Fitting an antibody to a mixed surface on a Spo0A homolog

A protein surface that sets oily side chains among charged ones poses a chemical problem: a binder must cover the nonpolar parts without stranding charges away from water. Our target, the stage 0 sporulation protein A homolog from Desulfosporosinus, offers such a surface, and our binder is an antibody Fv. All structures and outcomes here are computed, so treat them as plausible predictions that no experiment has checked.

The target sequence: MNINKINVLIADDNRAFNELLCEYLDCQNEIIVVGTAFDGLDAVDLIIKEEPDVVVLDIIMPKLDGVGVINKINSAKINRKPQFIMLSAMGDENITQQALDLGAKYFIQKPFDMDTLVNKIRELLYDKQLEVSA

The starting design: VH: DVQLQESGPGLVKPSQSLSLTCSVTGYPITEEDLFSWIRQFPGNKLEWMGYILGDRARLFNPSLKSRFSITRDTSKNQFFLKLNSVTTEDTATYYCTRTEIGKRGFVFWGQGTSVTVSS VL: DIQLTQTTSSLSASLGDRVTISCRASQDIKNRLNWYQQKPDGTVKLLIYYASNLQSGVPSRFTASGSGRDYSLAISNLEQEDIATYFCQQTKSFPPTFGGGTKLEIK

A model of the two together, with the target as the first chain:
Amino acid sequence: MNINKINVLIADDNRAFNELLCEYLDCQNEIIVVGTAFDGLDAVDLIIKEEPDVVVLDIIMPKLDGVGVINKINSAKINRKPQFIMLSAMGDENITQQALDLGAKYFIQKPFDMDTLVNKIRELLYDKQLEVSA
Amino acid sequence: DVQLQESGPGLVKPSQSLSLTCSVTGYPITEEDLFSWIRQFPGNKLEWMGYILGDRARLFNPSLKSRFSITRDTSKNQFFLKLNSVTTEDTATYYCTRTEIGKRGFVFWGQGTSVTVSS
Amino acid sequence: DIQLTQTTSSLSASLGDRVTISCRASQDIKNRLNWYQQKPDGTVKLLIYYASNLQSGVPSRFTASGSGRDYSLAISNLEQEDIATYFCQQTKSFPPTFGGGTKLEIK
């Protein structure tokens, strides 16, 4: 476990957003983007394969929505479950609450400033470092 | 043909807010469009101000801090700049731009609109 | 921020000449560099992306090269329409930044 880095997977069906966020996160020394997914089923497969620390997860996606992704990962046989940061739109409050009830760590309402997301990821890196030190 | 056109006041007083509109013609704006504002100061210096991607994300030049915002209105096919607490140092020509997916260059540019900040 | 320096602020050349415009970055930008043309009326066009790739619709007499910190734009067989100011711009680091520009005049 590299305690100075945080592995992030991005799951959102908007390809332009995934590309833009990858470029911005690549500028952050402590953040490693380990994969991107454009639907919920690919997200589940990549989470199991890459075992990221954090998943940035859109609530509404093709094939499997964000709640479905969390459910499948909660039941999956993996060494370490990721923390989920949910991206939600106005009007998605019910499904966002379901994701939080299933253990999602944070949510961020779209549209958002990408600095807000980076700050949340950095908080999770700090939590990872405290966990190891304890 | 994609065309972008800036509009707004050419003169703004110090301490007021600058508001500009970018009108997009030739296609309806989408969730995958990356729009930016870029300004050019007297003496030719160009500064990227920030961008907005659909209704998902925004990012701003740190030099503008919290003074600057971008919004959009898909029903009017427009996006907007607001810059608060202007000074004479904000005198510039303001351009709106669009980036194509998969490229990081500013591909489509408006004609630019001149803004003077003066008493 | 990454600074881009275009040492030559203006240059004059004759129709049919070849000119080269230089851009130096404050650090290695790994070919993440674009070139733009700004006409006297203020119209701006992207010419080159990723150091050497010609944007669609740009004449082949525009070429570009470079690596690391040092990049150049070359214009062959100069035409009257090439009267413009040329800017480099980096995309390696946030925020994107521009060079100071090189104004090309034709005698």

Numbering runs sequentially along each chain, not by an antibody convention. Binder residues are labelled heavy-chain or light-chain, and unlabelled residues are the target's. The site combines helical residues, including A16, F17, E19, L20, E23, Y24 and M114, with loop residues N14 and K110 through D113. Each step is compared with the baseline, the best design up to that point.

We begin with heavy-chain L34->D/Y51->R, which is predicted to compromise affinity. The original leucine, in CDR-H1, rests on L20, and the tyrosine, in CDR-H2, lies against L20 and M114. The aspartate finds no lasting contact, the arginine only grazes L20, and the backbone hydrogen bond from heavy-chain E31 to N14 disappears. Charges are probably poor cover for this oily patch, although we cannot divide the blame between them. The baseline stands.

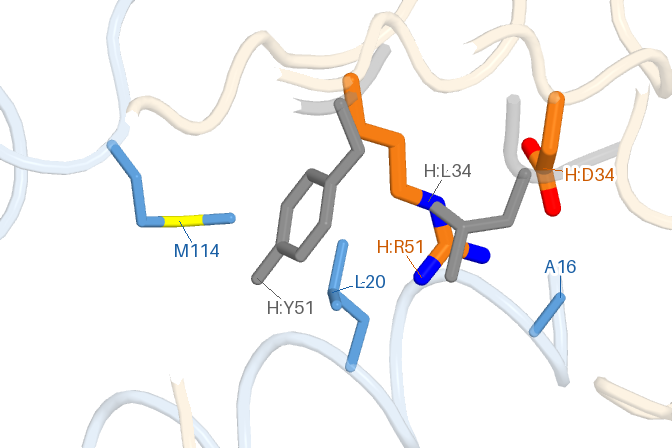
Heavy-chain L34->D/Y51->R near target A16, L20 and M114, with old side chains gray, new ones orange and target residues blue. Here and below, any dashes link polar atoms that lie close in one sampled model; the discussion ignores those that don't recur across predictions.

The next variant, heavy-chain A57->L in CDR-H2, is expected to bind more weakly than the baseline. Alanine fits against F17 and M114. Leucine also reaches L20 and F112, but heavy-chain L53 loses its hold on L20. The added bulk seems to displace a useful neighbor, so touching more of the target need not mean fitting it better. Alanine stays.

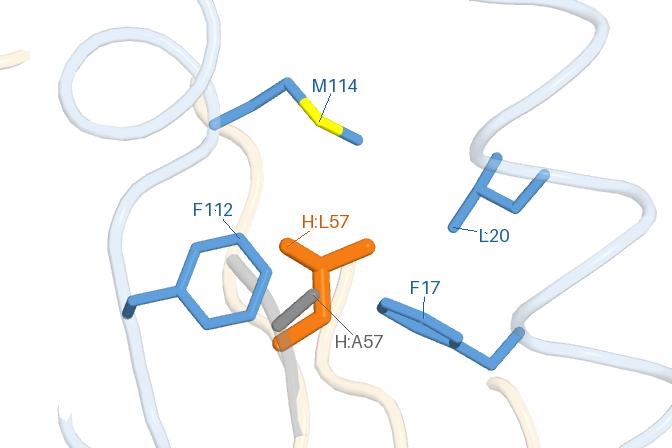
Heavy-chain A57->L beside target F17, L20, F112 and M114.

With heavy-chain R58->Y/L59->W in place, also in CDR-H2, predicted binding stays level. The tyrosine gives up arginine's salt bridge to D113 and its hydrogen bond to the P111 backbone, lying instead along P111, F112 and D113. Its main chain still hydrogen bonds to the backbones of F112 and M114. The tryptophan keeps leucine's contacts with Y24 and M114 and adds a hydrogen bond to Y24, while heavy-chain L53 slips off L20. Gains and losses may cancel, and neither replacement is kept.

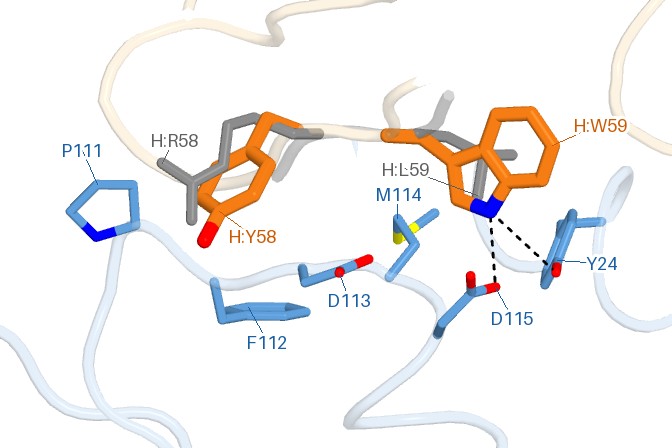
Heavy-chain R58->Y/L59->W with target Y24 and P111 through D115.

The heavy-chain L53->E variant is predicted to show far weaker binding than the baseline. This CDR-H2 leucine nestles among A16, F17 and L20, all nonpolar. With glutamate, no reliable bound arrangement emerges, so we have no new contacts to read. A likely cause is the cost of stripping water from a carboxylate where nothing can pair with it. We keep the leucine.

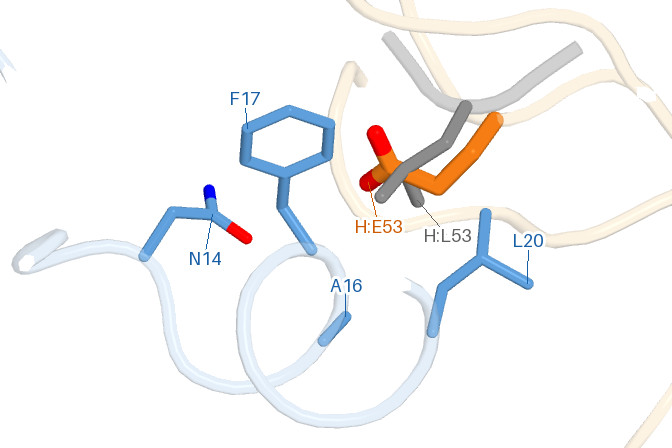
Heavy-chain L53->E near target N14, A16, F17 and L20.

The replacement heavy-chain E32->Q, in CDR-H1, is predicted to leave affinity about unchanged. Glutamate merely brushes N14, R15 and A16, whereas glutamine leans on A16 and hydrogen bonds to its backbone and to N14. Such bonds may only repay those given up with water. The baseline is unchanged.

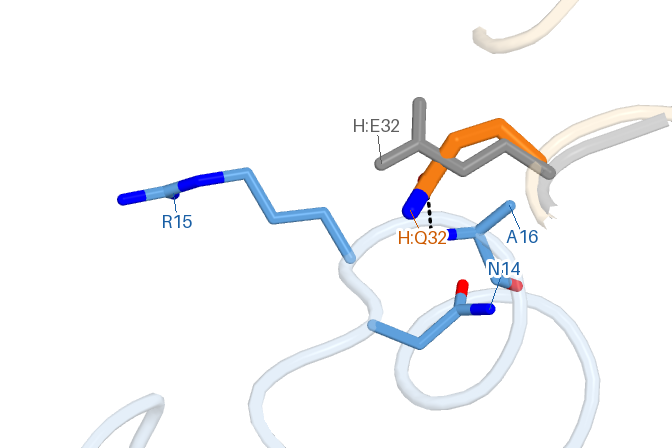
Heavy-chain E32->Q alongside target N14, R15 and A16.

Heavy-chain F60->W, in CDR-H2, is expected to bind about as tightly as the baseline. Phenylalanine hardly reaches D113, and tryptophan makes no persistent target contact. There appears to be little at stake here, and phenylalanine remains.

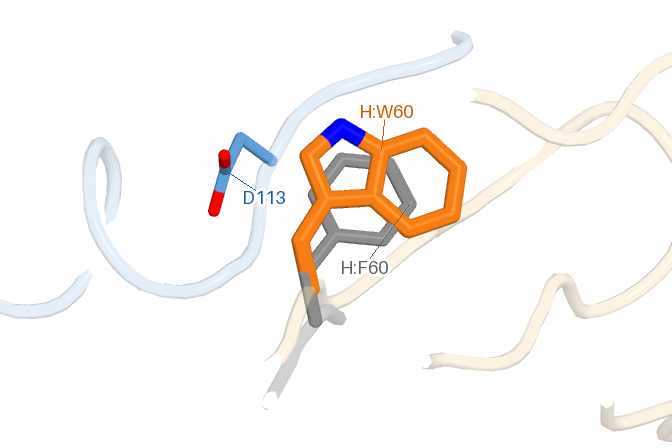
Heavy-chain F60->W near target D113.

With heavy-chain G102->S in CDR-H3, predicted binding rises. Both residues only skim E19, and the one contact change elsewhere is a lost salt bridge between heavy-chain R56 and D13. The contacts do not explain the gain. Glycine is unusually flexible, so replacing it may steady the loop, but that is conjecture. Serine joins the baseline.

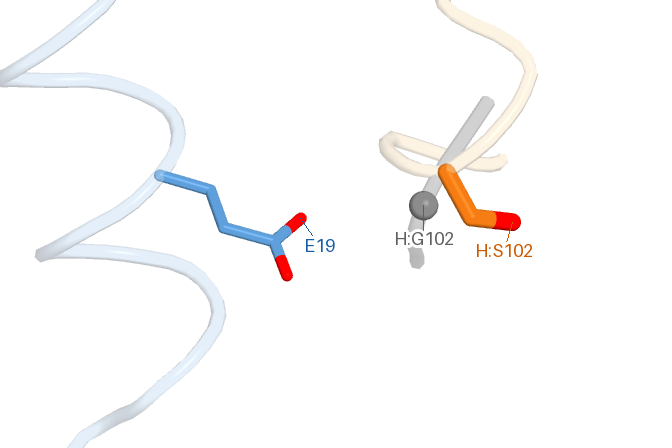
Heavy-chain G102->S near target E19.

The heavy-chain F60->L variant is predicted to bind on par with this new baseline. Phenylalanine now rests on D113, and the smaller leucine scarcely reaches it, while heavy-chain E32 gains a hydrogen bond to the A16 backbone. With both a larger and a smaller side chain tolerated, this position looks peripheral. Leucine is not adopted.

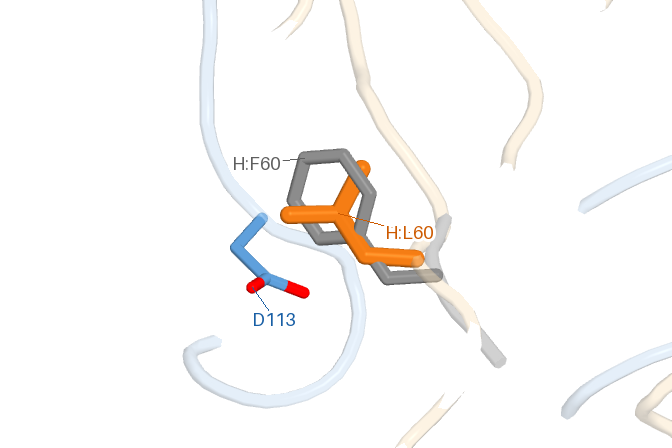
Heavy-chain F60->L next to target D113.

The replacement heavy-chain R58->W is predicted to spare affinity. Tryptophan trades the D113 salt bridge for packing along P111, F112 and D113, and heavy-chain F60 loses touch with D113. As with tyrosine earlier, the main-chain hydrogen bonds to F112 and M114 survive. This suggests that an aromatic face can substitute for the charge while the backbone pairing holds. Arginine is retained.

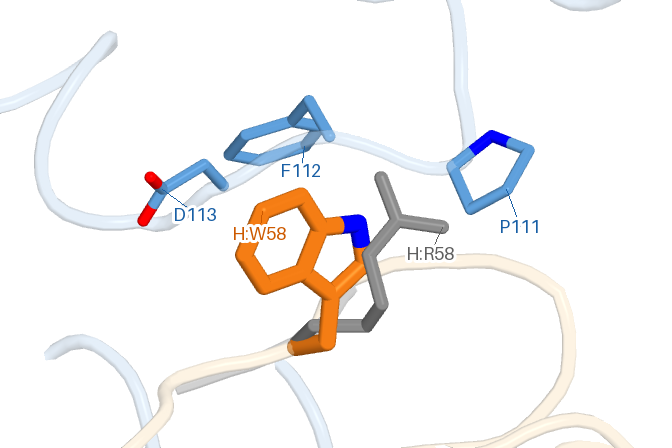
Heavy-chain R58->W against target P111, F112 and D113.

Heavy-chain L34->Y/L53->V is expected to bind far more weakly than the baseline. The tyrosine keeps leucine's contact with L20, adds A16, and hydrogen bonds to the backbones of both. The shorter valine, however, holds only F17, letting go of A16 and L20. Perhaps valine underfills its space, or tyrosine crowds the helix; the pair cannot tell us which. Both are dropped.

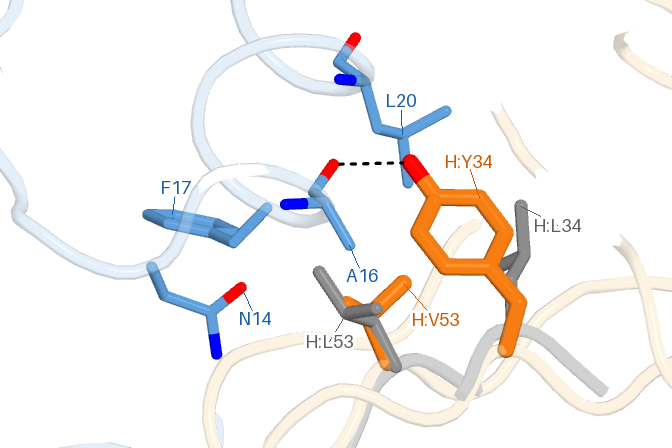
Heavy-chain L34->Y/L53->V with target N14, A16, F17 and L20.

With heavy-chain A57->W, predicted binding falls sharply. Alanine touches F17, F112 and M114 in this baseline, and tryptophan adds L20. Yet heavy-chain Y51 and L53 both come off L20, and heavy-chain R56 leaves K110. Leucine caused a milder version of this disturbance, so we infer a tight space in which the penalty grows with bulk. Alanine stays again.

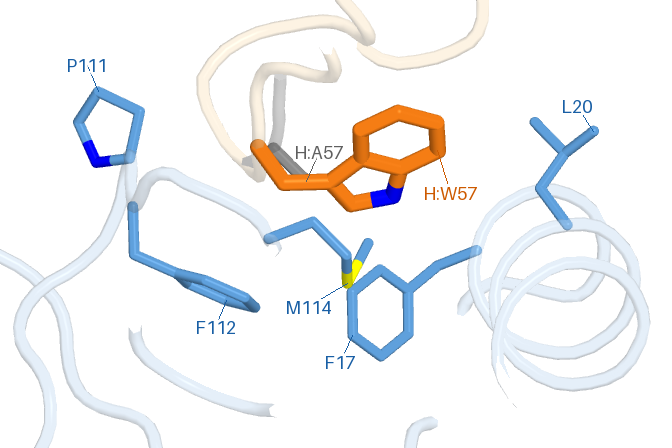
Heavy-chain A57->W among target F17, L20, P111, F112 and M114.

The heavy-chain L59->I/V107->E variant is predicted to show stronger binding than the baseline. Isoleucine preserves leucine's packing on Y24 and M114 and also reaches L20. Heavy-chain position 107, in CDR-H3, has no stable target contact before or after. Elsewhere, light-chain R32 gains a salt bridge to E23, and heavy-chain R56 regains D13 while leaving K110. Isoleucine's branching may suit the nonpolar patch, but an indirect effect of the glutamate is also possible. Both enter the baseline.

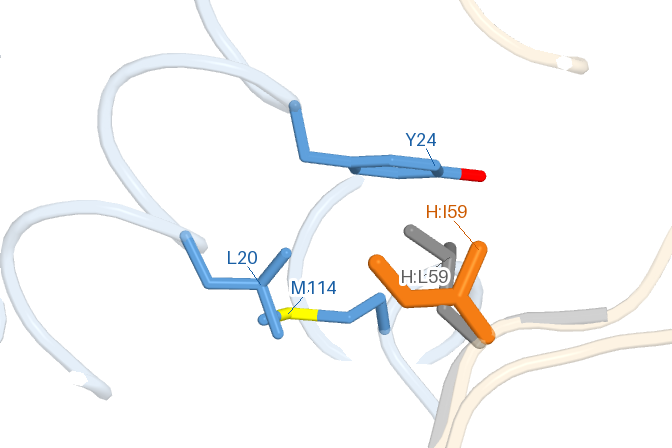
Heavy-chain L59->I beside target L20, Y24 and M114.

The replacement heavy-chain I59->Y is predicted to compromise affinity severely. Tyrosine abandons L20 and Y24, lying against M114 and D115 instead. Light-chain F94 also loses L20, and heavy-chain R104 loses its salt bridge to E19. Size alone is an unlikely explanation, since tryptophan was tolerated here in a paired replacement. Tryptophan kept hold of Y24, however, which suggests that where the side chain settles matters more. Isoleucine remains.

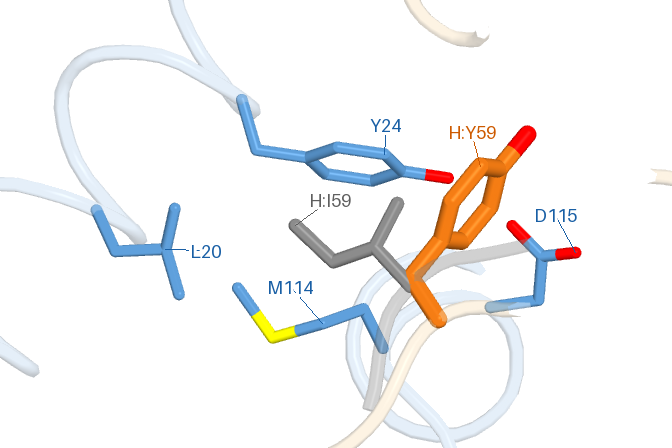
Heavy-chain I59->Y with target L20, Y24, M114 and D115.

Heavy-chain R58->N/I101->R is expected to bind more weakly than the baseline. Asparagine retains the backbone pairing but loses both the P111 packing and the D113 salt bridge. In CDR-H3, the new arginine exchanges isoleucine's packing on A16, E19 and L20 for a salt bridge to E19. Meanwhile heavy-chain R104 loses both E19 and E23, although heavy-chain S102 picks up a hydrogen bond to E23. The new ion pair seems to displace existing ones, and either replacement could contribute to the decline. Neither is kept.

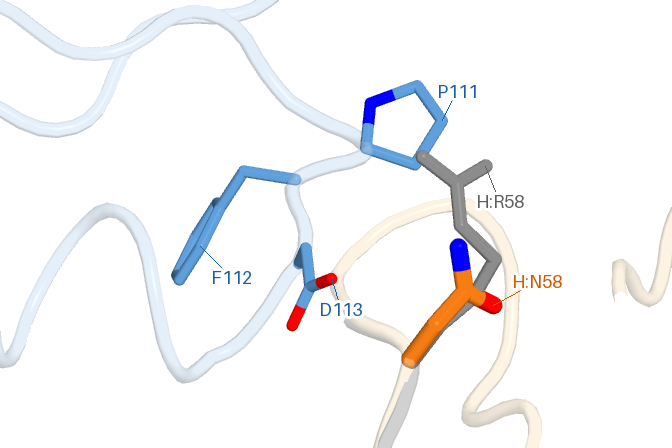
Heavy-chain R58->N beside target P111, F112 and D113.

With heavy-chain S102->A, predicted binding holds steady. Serine only grazes E19, and alanine has no regular contact. The hydroxyl therefore seems dispensable, consistent with the earlier gain coming from the removal of glycine. Serine stays in the baseline.

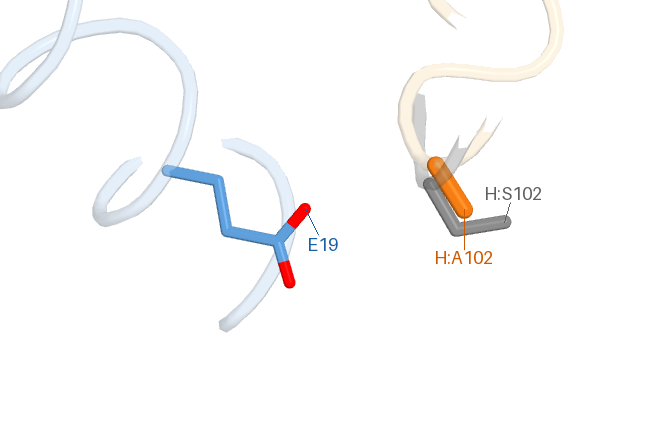
Heavy-chain S102->A near target E19.

The heavy-chain R56->I variant, in CDR-H2, is predicted to bind more strongly than the baseline. Arginine forms salt bridges with the target's D12, D13 and D58, but also sits near the like charge of K110. Isoleucine forfeits those bridges, keeps the packing on N14 and F17 and the backbone hydrogen bond to F112, and packs against K110. Nearby, heavy-chain R58 loses its D113 salt bridge and heavy-chain A57 loses M114. Relief from repulsion and from the cost of dehydrating a charge plausibly outweighs these losses. Isoleucine is carried forward.

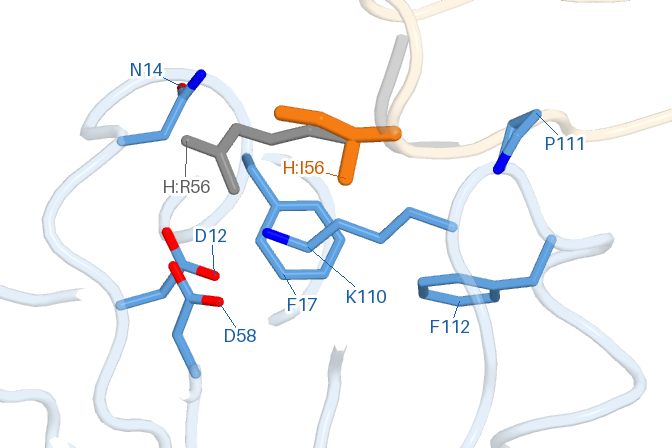
Heavy-chain R56->I with target D12, N14, F17, D58, K110, P111 and F112.

This is the best design overall. It carries heavy-chain R56->I/L59->I/G102->S/V107->E, has a confidently modelled interface, and is predicted to bind far better than the start.

Its sequence: VH: DVQLQESGPGLVKPSQSLSLTCSVTGYPITEEDLFSWIRQFPGNKLEWMGYILGDIARIFNPSLKSRFSITRDTSKNQFFLKLNSVTTEDTATYYCTRTEISKRGFEFWGQGTSVTVSS VL: DIQLTQTTSSLSASLGDRVTISCRASQDIKNRLNWYQQKPDGTVKLLIYYASNLQSGVPSRFTASGSGRDYSLAISNLEQEDIATYFCQQTKSFPPTFGGGTKLEIK

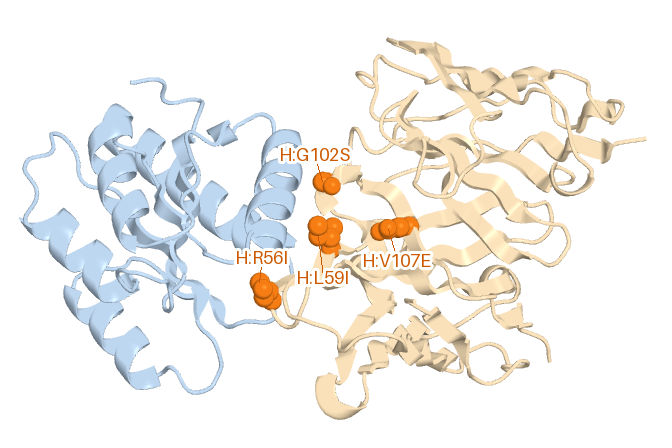
The whole final complex, with the target pale blue, the binder pale orange and side chains that differ from the start as orange spheres.

What does this target want? The predictions favor well-fitted nonpolar cover over A16, F17, L20, Y24 and M114, supplied chiefly by the heavy chain: leucine at 53, a small alanine at 57, and isoleucine at 56 and 59. Heavy-chain L34 and I101 and light-chain F94 extend that cover, though none was varied alone. Heavy-chain positions 56 and 58 pair their backbones with the target's F112 and M114, and 58 accepts arginine or an aromatic ring. Positive charge sits at the acidic edge, where heavy-chain R104 and light-chain R32 meet E23. Heavy-chain 102 prefers serine or alanine to glycine, while heavy-chain 32 and 60 tolerate the replacements tried.

The predictions argue against charge over the oily patch, bulk at heavy-chain 57, and a side chain at heavy-chain 59 that turns away from Y24. They also caution against valuing a new hydrogen bond or salt bridge without asking what packing it costs.